# Mutating a minibinder against acyl-homoserine-lactone synthase

The target is acyl-homoserine-lactone synthase from Hyphomicrobiales.

Target sequence: MCRSPEPTMIEAFSLKTAHLFGDALASQAKLRHRAFVERRALIHSSYDGMEYDGFDTPAAVYLVWRDAALVVRGLIRVSPTSMPYMLKSYWPFLCQSRDLPQSFDIWEMTRVCVDHEFEPGLRKRIIPELLCGLQEFCLGNDVKAVVGVARRHLVDHYLREGVDWLGETAEIEGEEEAAFWIQTRYLRPSIHCDACKIFGSVLSLEPVTQQAAA

Starting binder: MDEELKKLYKQLDGLDEEFIEEVDETVKEMAEKGKSKQSMKLYLILAIEYQLIASKQDLEKLTGKELIEAIEYIIDNKEAFDALIDYFLKKYA

The predicted pose of the binder on its target:
């Protein structure tokens, strides 16, 4: 069974284009509910098995990893720092070494999660593939850097090099997290591309099922 | 301000001269820095859509129903919205 040379395409959509992707908007909200409310037992805004927050706005772009049944199994939500974003709104004290960004050139990644009950062999590839898609998205849209808030060991594991920590760790929703900044060129570490056999372009701005039918 | 631009943005409830001047300065700067047409278009879409909705609702308190209603407003006003974006792209890209 040869699955390694053909990575799953990462699909990107906004609220304006979500209607082209079937149930992906709802599916990503259900994944967030499983990941943050059910599994981590966090107190987030949720209802009907879906998690939404005040940063699900027209300025958000969703990068999704969907399985063969078109269910979202991995997510990164990104928003430009020229618009309201979570680090600035909720945790500005995490950004100590430099001013909080406010630029279309710098975006925030949030809601990074995977479906922990999905196939372990495929599940381990989801974040590396999402990061490759994110880099592609950033390069195509002249985004030079990304910021976020996460646990240090997770950032170190997935991003490997080029991470600038913006301040000290603090307790954020029950976890010790810190704000980080990373240049776009470091979003695709070779160690993950090699391990996951990720080659070439992995981003699609159109639904993959339409491309497969052509 | 350009009379064509005034007519364009006044078709959309929630945009004012201060916001439009901010968008104009931003896209001008993007063009001066050699940013692509694709990145200018994405900025314009996100900035204008955000402003249209934020002028009507507190985005931090939206529910799923209100978010869907906001998306429907953008779709219902697509022609005016696209014309405003095209104006800036023609001017700078």
């Amino acid at each position: 069974m040869c699955r390694s040379p053909e990575p799953t395409m990462i699909e990107a959509f906004s609220l304006k284009t979500a209607h082209l992707f079937g149930d992906a908007l709802a599916s990503q909200a259900k994944l967030r509910h499983r990941a943050f409310v059910e599994r981590r037992a966090l107190i987030h805004s949720s209802y009907d098995g879906m998690e939404y927050d005040g940063f699900d706005t027209p300025a958000a772009v969703y990068l999704v990893w969907r399985d063969a049944a078109l269910v979202v199994r991995g997510l990164i939500r990104v928003s430009p720092t020229s618009m309201p974003y979570m680090l600035k709104s909720y945790w500005p004290f995490l950004c100590q070494s430099r001013d909080l960004p406010q630029s279309f050139d710098i975006w925030e990644m949030t809601r990074v999660c995977v479906d922990h009950e999905f196939e372990p062999g495929l599940r381990k590839r989801i974040i590396p593939e999402l990061l490759c898609g994110l880099q592609e998205f950033c390069l195509g849209n002249d985004v030079k850097a990304v910021v976020g808030v996460a646990r240090r060991h997770l950032v170190d594991h997935y991003l490997r090099e080029g991470v600038d920590w913006l301040g000290e760790t603090a307790e954020i929703e029950g976890e010790e997290e810190a704000a980080f900044w990373i240049q776009t060129r470091y979003l695709r570490p070779s160690i993950h591309c090699d391990a996951c056999k990720i080659f070439g372009s992995v981003l699609s701005l159109e639904p993959v099922t339409q491309q497969a039918a052509a | 301000m350009d009379e064509e631009l005034k007519k364009l943005y006044k078709q959309l409830d929630g945009l004012d001269e201060e916001f439009i001047e901010e968008v104009d300065e931003t896209v001008k700067e993007m063009a001066e820095k050699g940013k692509s047409k694709q990145s200018m278009k994405l900025y314009l879409i996100l900035a204008i859509e955000y402003q249209l909705i934020a002028s009507k609702q507190d985005l931090e308190k939206l529910t799923g129903k209100e978010l869907i209603e906001a998306i429907e407003y953008i779709i219902d006003n697509k022609e005016a919205f696209d014309a405003l974006i095209d104006y800036f792209l023609k001017k700078y890209a």

All structures and binding effects here are computed predictions, not measurements.

## Trial 1: K35R and A47N

Problem: Would K35R with A47N tighten or loosen the predicted grip on the target?

Solution: Tighten it greatly, and both mutations enter the running best. In a binder loop, Lys35 forms a salt bridge with target Asp105 and rests against Asp142. Arg35 bridges both aspartates and hydrogen-bonds to the Asn141 backbone, as suits its broad, positive tip. Asn47, in binder helix 3, only grazes target Met83 and Phe104, and binder Leu59 loses contact with target Thr57. Arginine plausibly explains the gain, but neither mutation is tested alone.

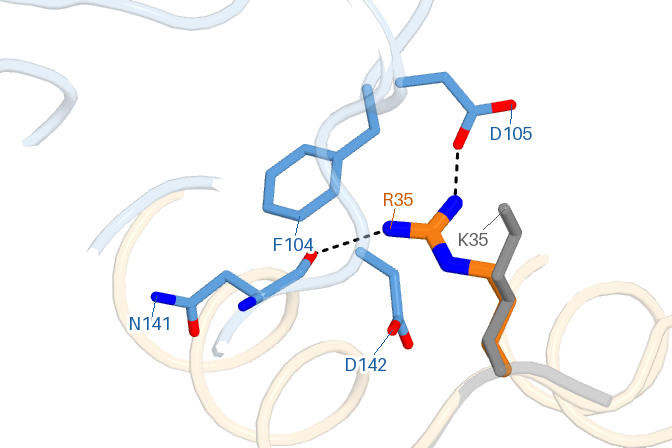
K35R (old side chain gray, new orange) beside target Phe104, Asp105, Asn141 and Asp142 (blue). These views use one predicted model apiece and draw its polar contacts as dashes; some don't hold up in repeat predictions, and the text doesn't count them.

## Trial 2: Y50V

Problem: Would the Y50V variant be a stronger or weaker candidate for binding?

Solution: Much weaker, the prediction says. Tyr50, in binder helix 3, lies across target Thr57, Pro58, Ala59, Met83 and Pro84. With valine, no reliable complex emerges, probably because it is too short to reach across this patch.

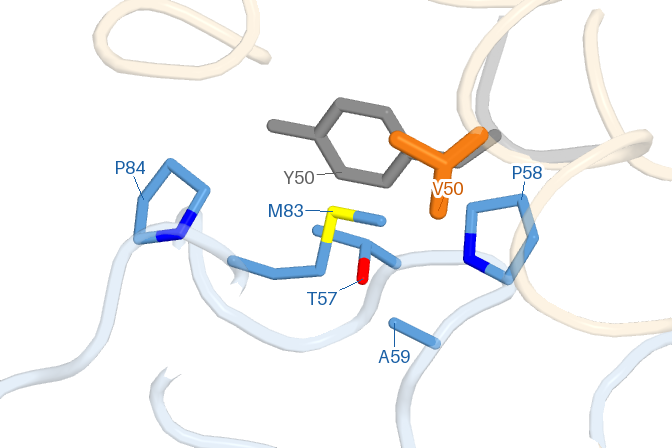
Y50V with target Thr57, Pro58, Ala59, Met83 and Pro84.

## Trial 3: K65R and D82G

Problem: Up, down or flat: predicted binding after K65R and D82G?

Solution: Sharply down, with the binder's placement uncertain. In binder helix 4, Lys65 only brushes target Tyr47, while Asp82 forms a salt bridge with target Lys16. Glycine removes that charge and may loosen the helix, making it the likelier cause, though the mutations are not separated.

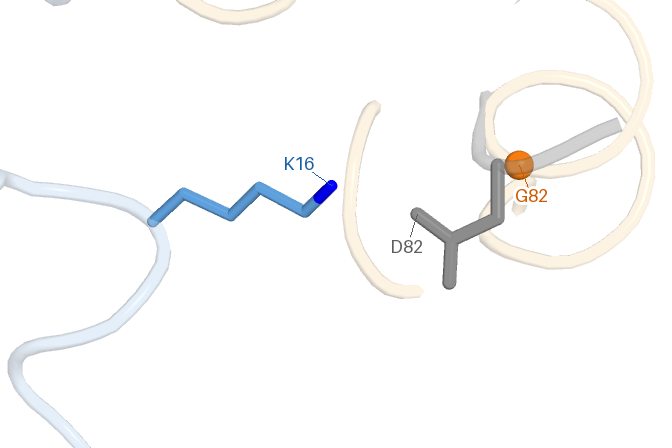
D82G with target Lys16.

## Trial 4: R35H and L62Y

Problem: R35H with L62Y would impair recognition of the target. True?

Solution: True; predicted recognition suffers badly, and no dependable pose remains. Histidine is shorter than binder Arg35 and mostly uncharged, a poor partner for target Asp105 and Asp142. Binder loop residue Leu62 skims the target around Tyr52 and Asp56, where tyrosine might crowd. Either mutation could be responsible.

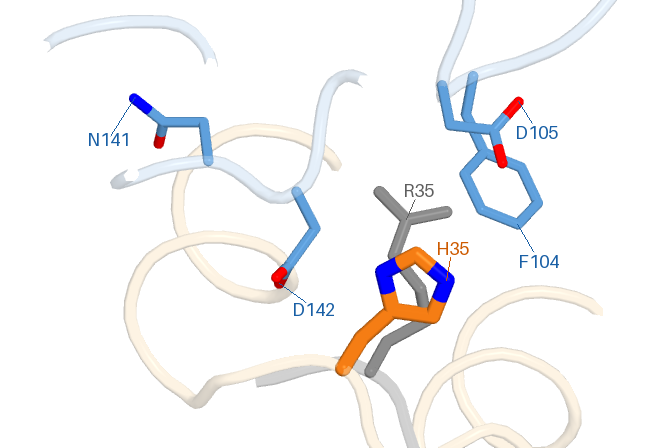
R35H with target Phe104, Asp105, Asn141 and Asp142.

## Trial 5: Q38E

Problem: Would Q38E tighten or loosen the modelled grip?

Solution: Loosen it severely, leaving no convincing complex. Gln38, in binder helix 3, lightly touches target Gly140, Asn141 and Leu205. Glutamate keeps the shape but swaps a hydrogen-bond donor for a negative charge, which nearby backbone oxygens may repel.

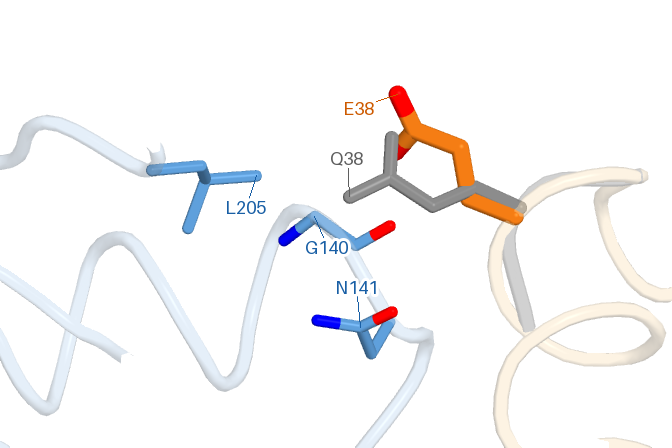
Q38E laid onto the earlier pose, with target Gly140, Asn141 and Leu205.

## Trial 6: L46F

Problem: Is the L46F variant expected to bind more strongly or more weakly?

Solution: Far more weakly. Leu46, in binder helix 3, nestles against target Ala59 and Trp107, and with phenylalanine the binder finds no settled position. Both side chains are hydrophobic, so the rigid ring's shape is the likely difficulty.

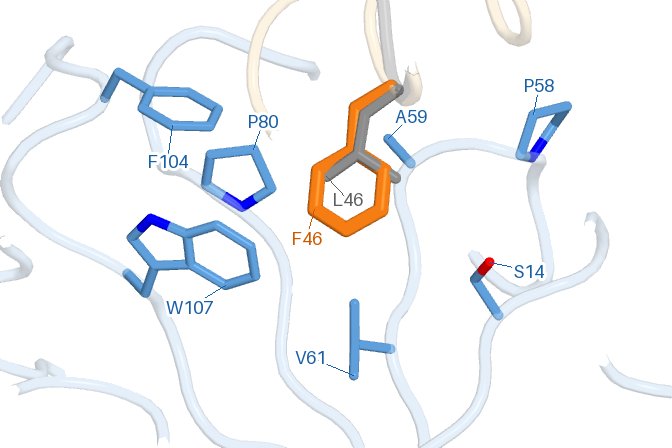
L46F laid onto the earlier pose, with target residues including Ala59, Val61 and Trp107.

## Trial 7: I68E

Problem: Up, down or flat: computed binding after I68E?

Solution: Up, and I68E joins the running best. Neither isoleucine nor glutamate keeps a lasting target contact from this position in binder helix 4, so contacts do not explain the gain.

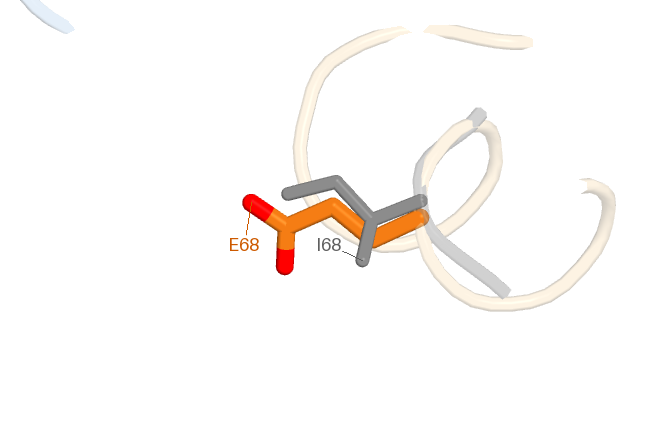
I68E, with no target residue close enough to draw.

## Trial 8: L46H

Problem: L46H would impair recognition of the target. True?

Solution: True, and severely so in the prediction, which yields no trustworthy pose. Binder Leu46 now sits against target Ala59, Val61 and Trp107, a nonpolar surface ill suited to histidine's nitrogens. Together with L46F, this suggests the site disfavors rings.

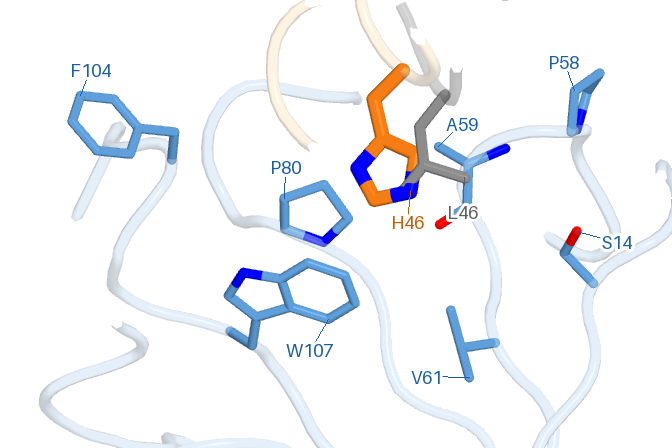
L46H with target residues including Ala59, Val61 and Trp107.

## Trial 9: I75L

Problem: Would I75L tighten or loosen the predicted grip?

Solution: Neither, likely, so the running best keeps Ile75. From binder helix 4, both isomers lean on target His19, which seems indifferent to their branching.

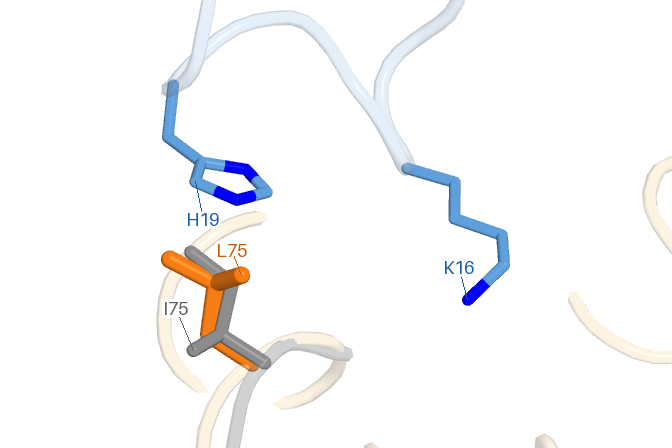
I75L with target Lys16 and His19.

## Trial 10: E60R

Problem: Would the E60R variant be a stronger or weaker candidate?

Solution: Neither; it is predicted to be about equivalent and is not kept. Binder loop position 60 only grazes target Gly54 with either charge, which may be why the reversal matters little. Binder Thr63 loses contact with target Tyr52 at no evident cost.

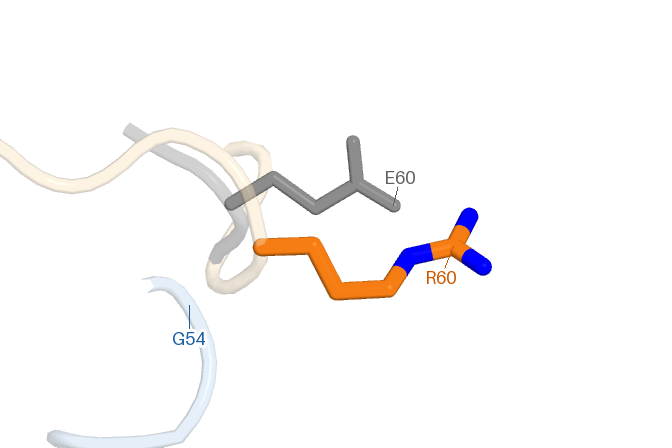
E60R with target Gly54.

## Trial 11: R35H and S39Q

Problem: Up, down or flat: modelled binding after R35H and S39Q?

Solution: Far down, and the binder docks differently. In the running best, Arg35 pairs with target Asp105, and helix 3 residue Ser39 fits against target Asn141 and Asp142. In the variant, His35 hydrogen-bonds to the backbone of target His19, and Gln39 to those of Gly22, Leu25 and Ala26. Lost charge, added bulk or both may dislodge the binder, and the new bonds apparently do not compensate.

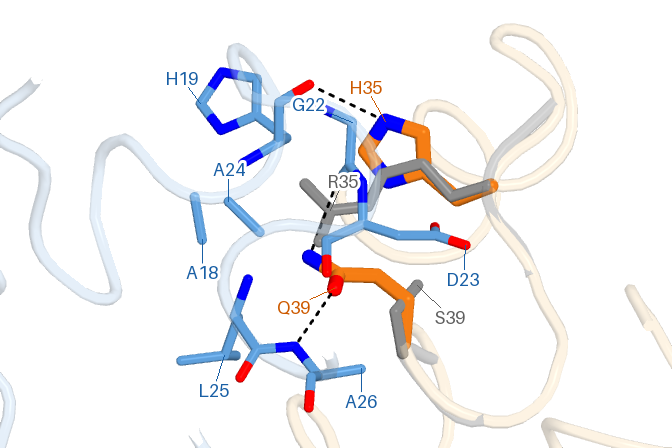
S39Q and R35H, the old binder laid onto the new pose, with target His19, Gly22, Leu25 and Ala26.

## Trial 12: R35Q

Problem: R35Q would impair recognition of the target. True?

Solution: True; predicted binding falls steeply, and the pose becomes unreliable. Glutamine can hydrogen-bond but cannot replace the salt bridge from binder Arg35 to target Asp105. As a lone mutation, it supports a need for a long, positive side chain here.

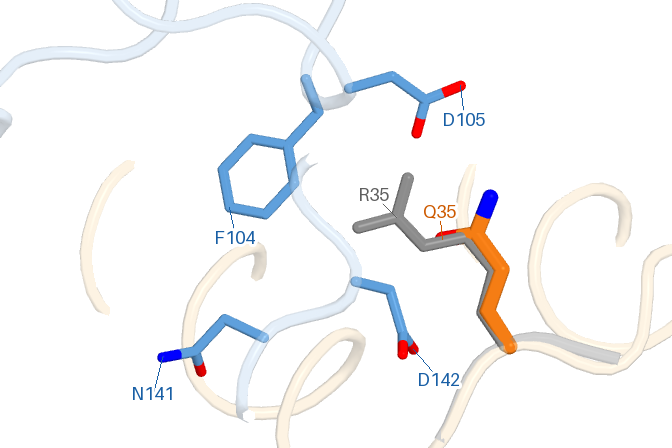
R35Q laid onto the earlier pose, with target Phe104, Asp105, Asn141 and Asp142.

## Trial 13: L42Y and L59M

Problem: Would L42Y with L59M tighten or loosen the computed grip?

Solution: Loosen it greatly, with no credible docking. Leu42, in binder helix 3, is surrounded by target Phe104, Trp107, Phe137 and Asn141, while binder loop residue Leu59 merely brushes target Gly54, Thr57 and Pro58. Tyrosine may overfill the aromatic pocket, though methionine's share is unknown.

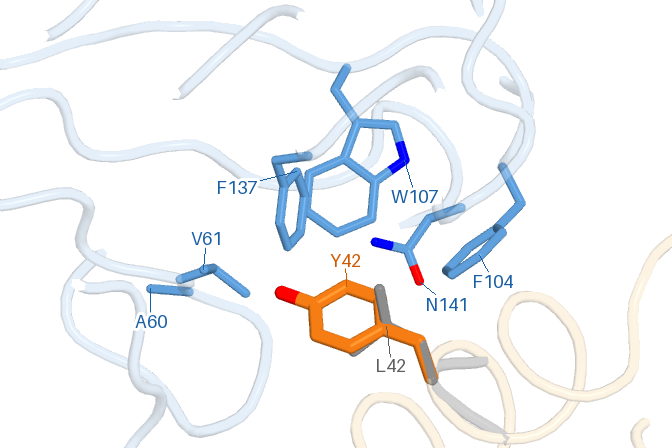
L42Y laid onto the earlier pose, with target Phe104, Trp107, Phe137 and Asn141.

## Trial 14: F81L

Problem: Would the F81L variant be a stronger or weaker candidate for binding?

Solution: Stronger, by prediction, and F81L enters the running best. Phe81, in binder helix 4, presses against target Lys16, whereas the smaller leucine hardly reaches it. Lys16 might gain room to meet the binder's acidic residues, but the contacts alone do not explain the improvement.

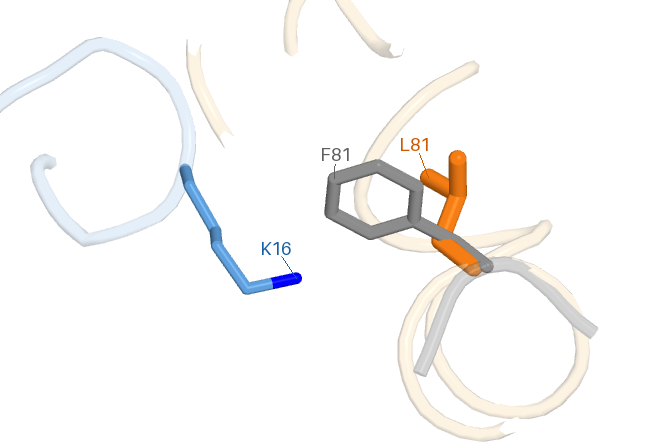
F81L with target Lys16.

## Trial 15: E49D

Problem: Up, down or flat: expected binding after E49D?

Solution: Flat, so the running best is unchanged. Glu49, in binder helix 3, both lies along target Lys16 and forms a salt bridge with it. The shorter aspartate keeps only the bridge, suggesting that charge matters more than length.

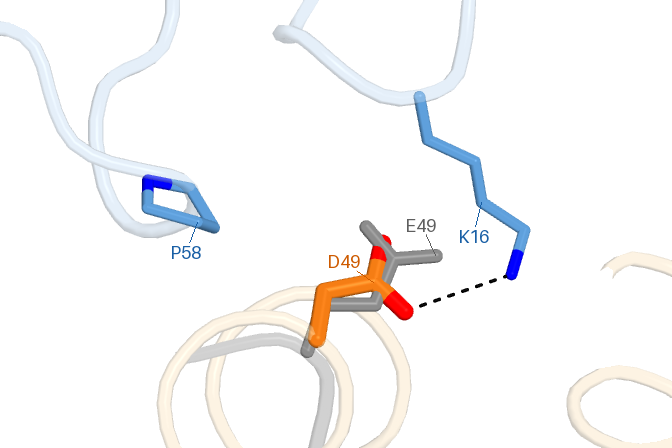
E49D with target Lys16 and Pro58.

## Trial 16: Y50L

Problem: Y50L would impair recognition of the target. True?

Solution: True; modelled recognition is much worse, with no clear binding pose. Leucine, like valine, probably lacks the reach of binder Tyr50 across target Thr57, Pro58, Ala59, Met83 and Pro84. Hydrophobicity alone seems insufficient.

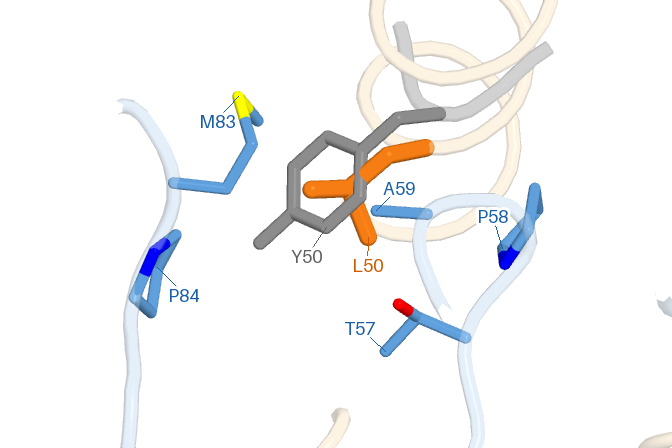
Y50L with target Thr57, Pro58, Ala59, Met83 and Pro84.

## Trial 17: E49D and Y50R

Problem: Would E49D with Y50R tighten or loosen the predicted grip?

Solution: Neither, likely, and the pair is not kept. Binder Asp49 still bridges to target Lys16, though binder Ile45 loses contact with that lysine. Of the tyrosine's target partners, Arg50 retains only Pro84. Since E49D alone is neutral, arginine appears tolerated, perhaps because its long side chain and flat tip reach where valine and leucine cannot.

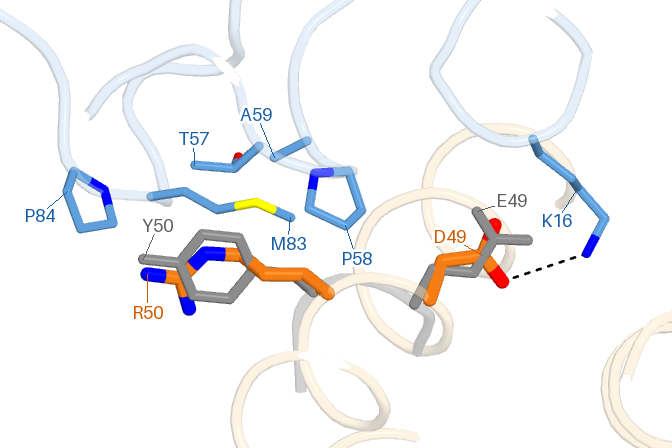
Y50R and E49D with target residues including Lys16, Met83 and Pro84.

## Trial 18: Q38L

Problem: Is the Q38L variant expected to bind more strongly or more weakly?

Solution: Much more weakly, with the complex left in doubt. Binder Gln38 hydrogen-bonds to target Asn141 in the running best, which leucine cannot do. Given Q38E as well, the site seems to prefer a neutral, polar side chain.

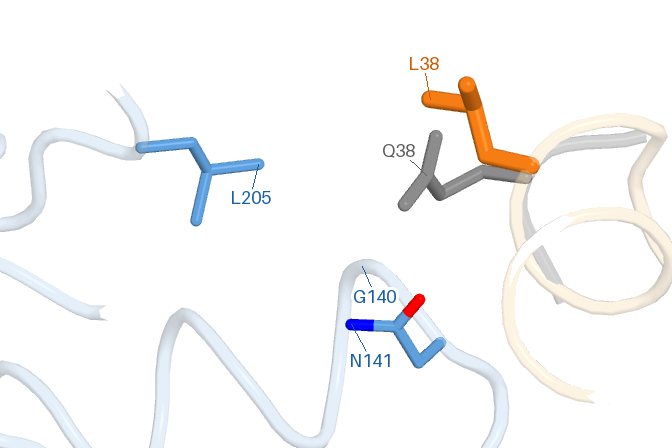
Q38L laid onto the earlier pose, with target Gly140, Asn141 and Leu205.

## The final design

The overall best comes from trial 14 and carries K35R, A47N, I68E and F81L. It is predicted to bind far better than the starting binder, with a confidently modelled interface.

Final binder: MDEELKKLYKQLDGLDEEFIEEVDETVKEMAEKGRSKQSMKLYLILNIEYQLIASKQDLEKLTGKELEEAIEYIIDNKEALDALIDYFLKKYA

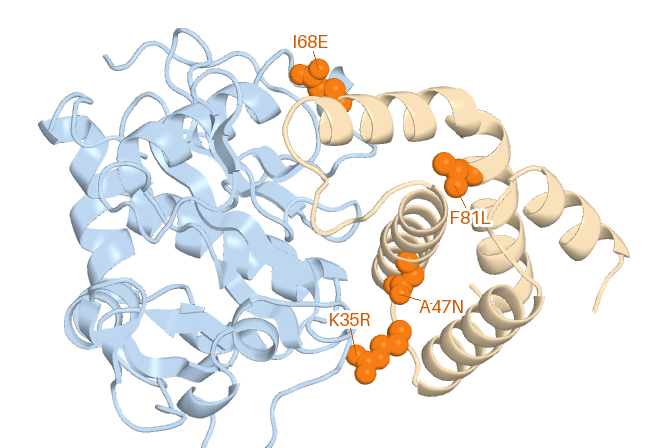
The final complex, with the target pale blue, the binder pale orange and mutated side chains as orange spheres.

## What this target wants

The predictions favor an interface carried by binder helix 3 and the preceding loop. They prefer arginine at 35, facing target Asp105 and Asp142, and glutamine at 38 for Asn141. Leucines at 42 and 46 fit the hydrophobic surface around target Trp107. Position 50 seems to need reach toward target Pro84, from tyrosine or, as tested alongside E49D, arginine.

Acidic binder residues at 49 and 82 pair with target Lys16, and either acid serves at 49. Binder Glu68 and Leu81 are favored for less obvious reasons.

The predictions disfavor glutamine at 35, glutamate or leucine at 38, phenylalanine or histidine at 46, and valine or leucine at 50. R35H, S39Q, L42Y and D82G also look risky, although each is tested only alongside another mutation.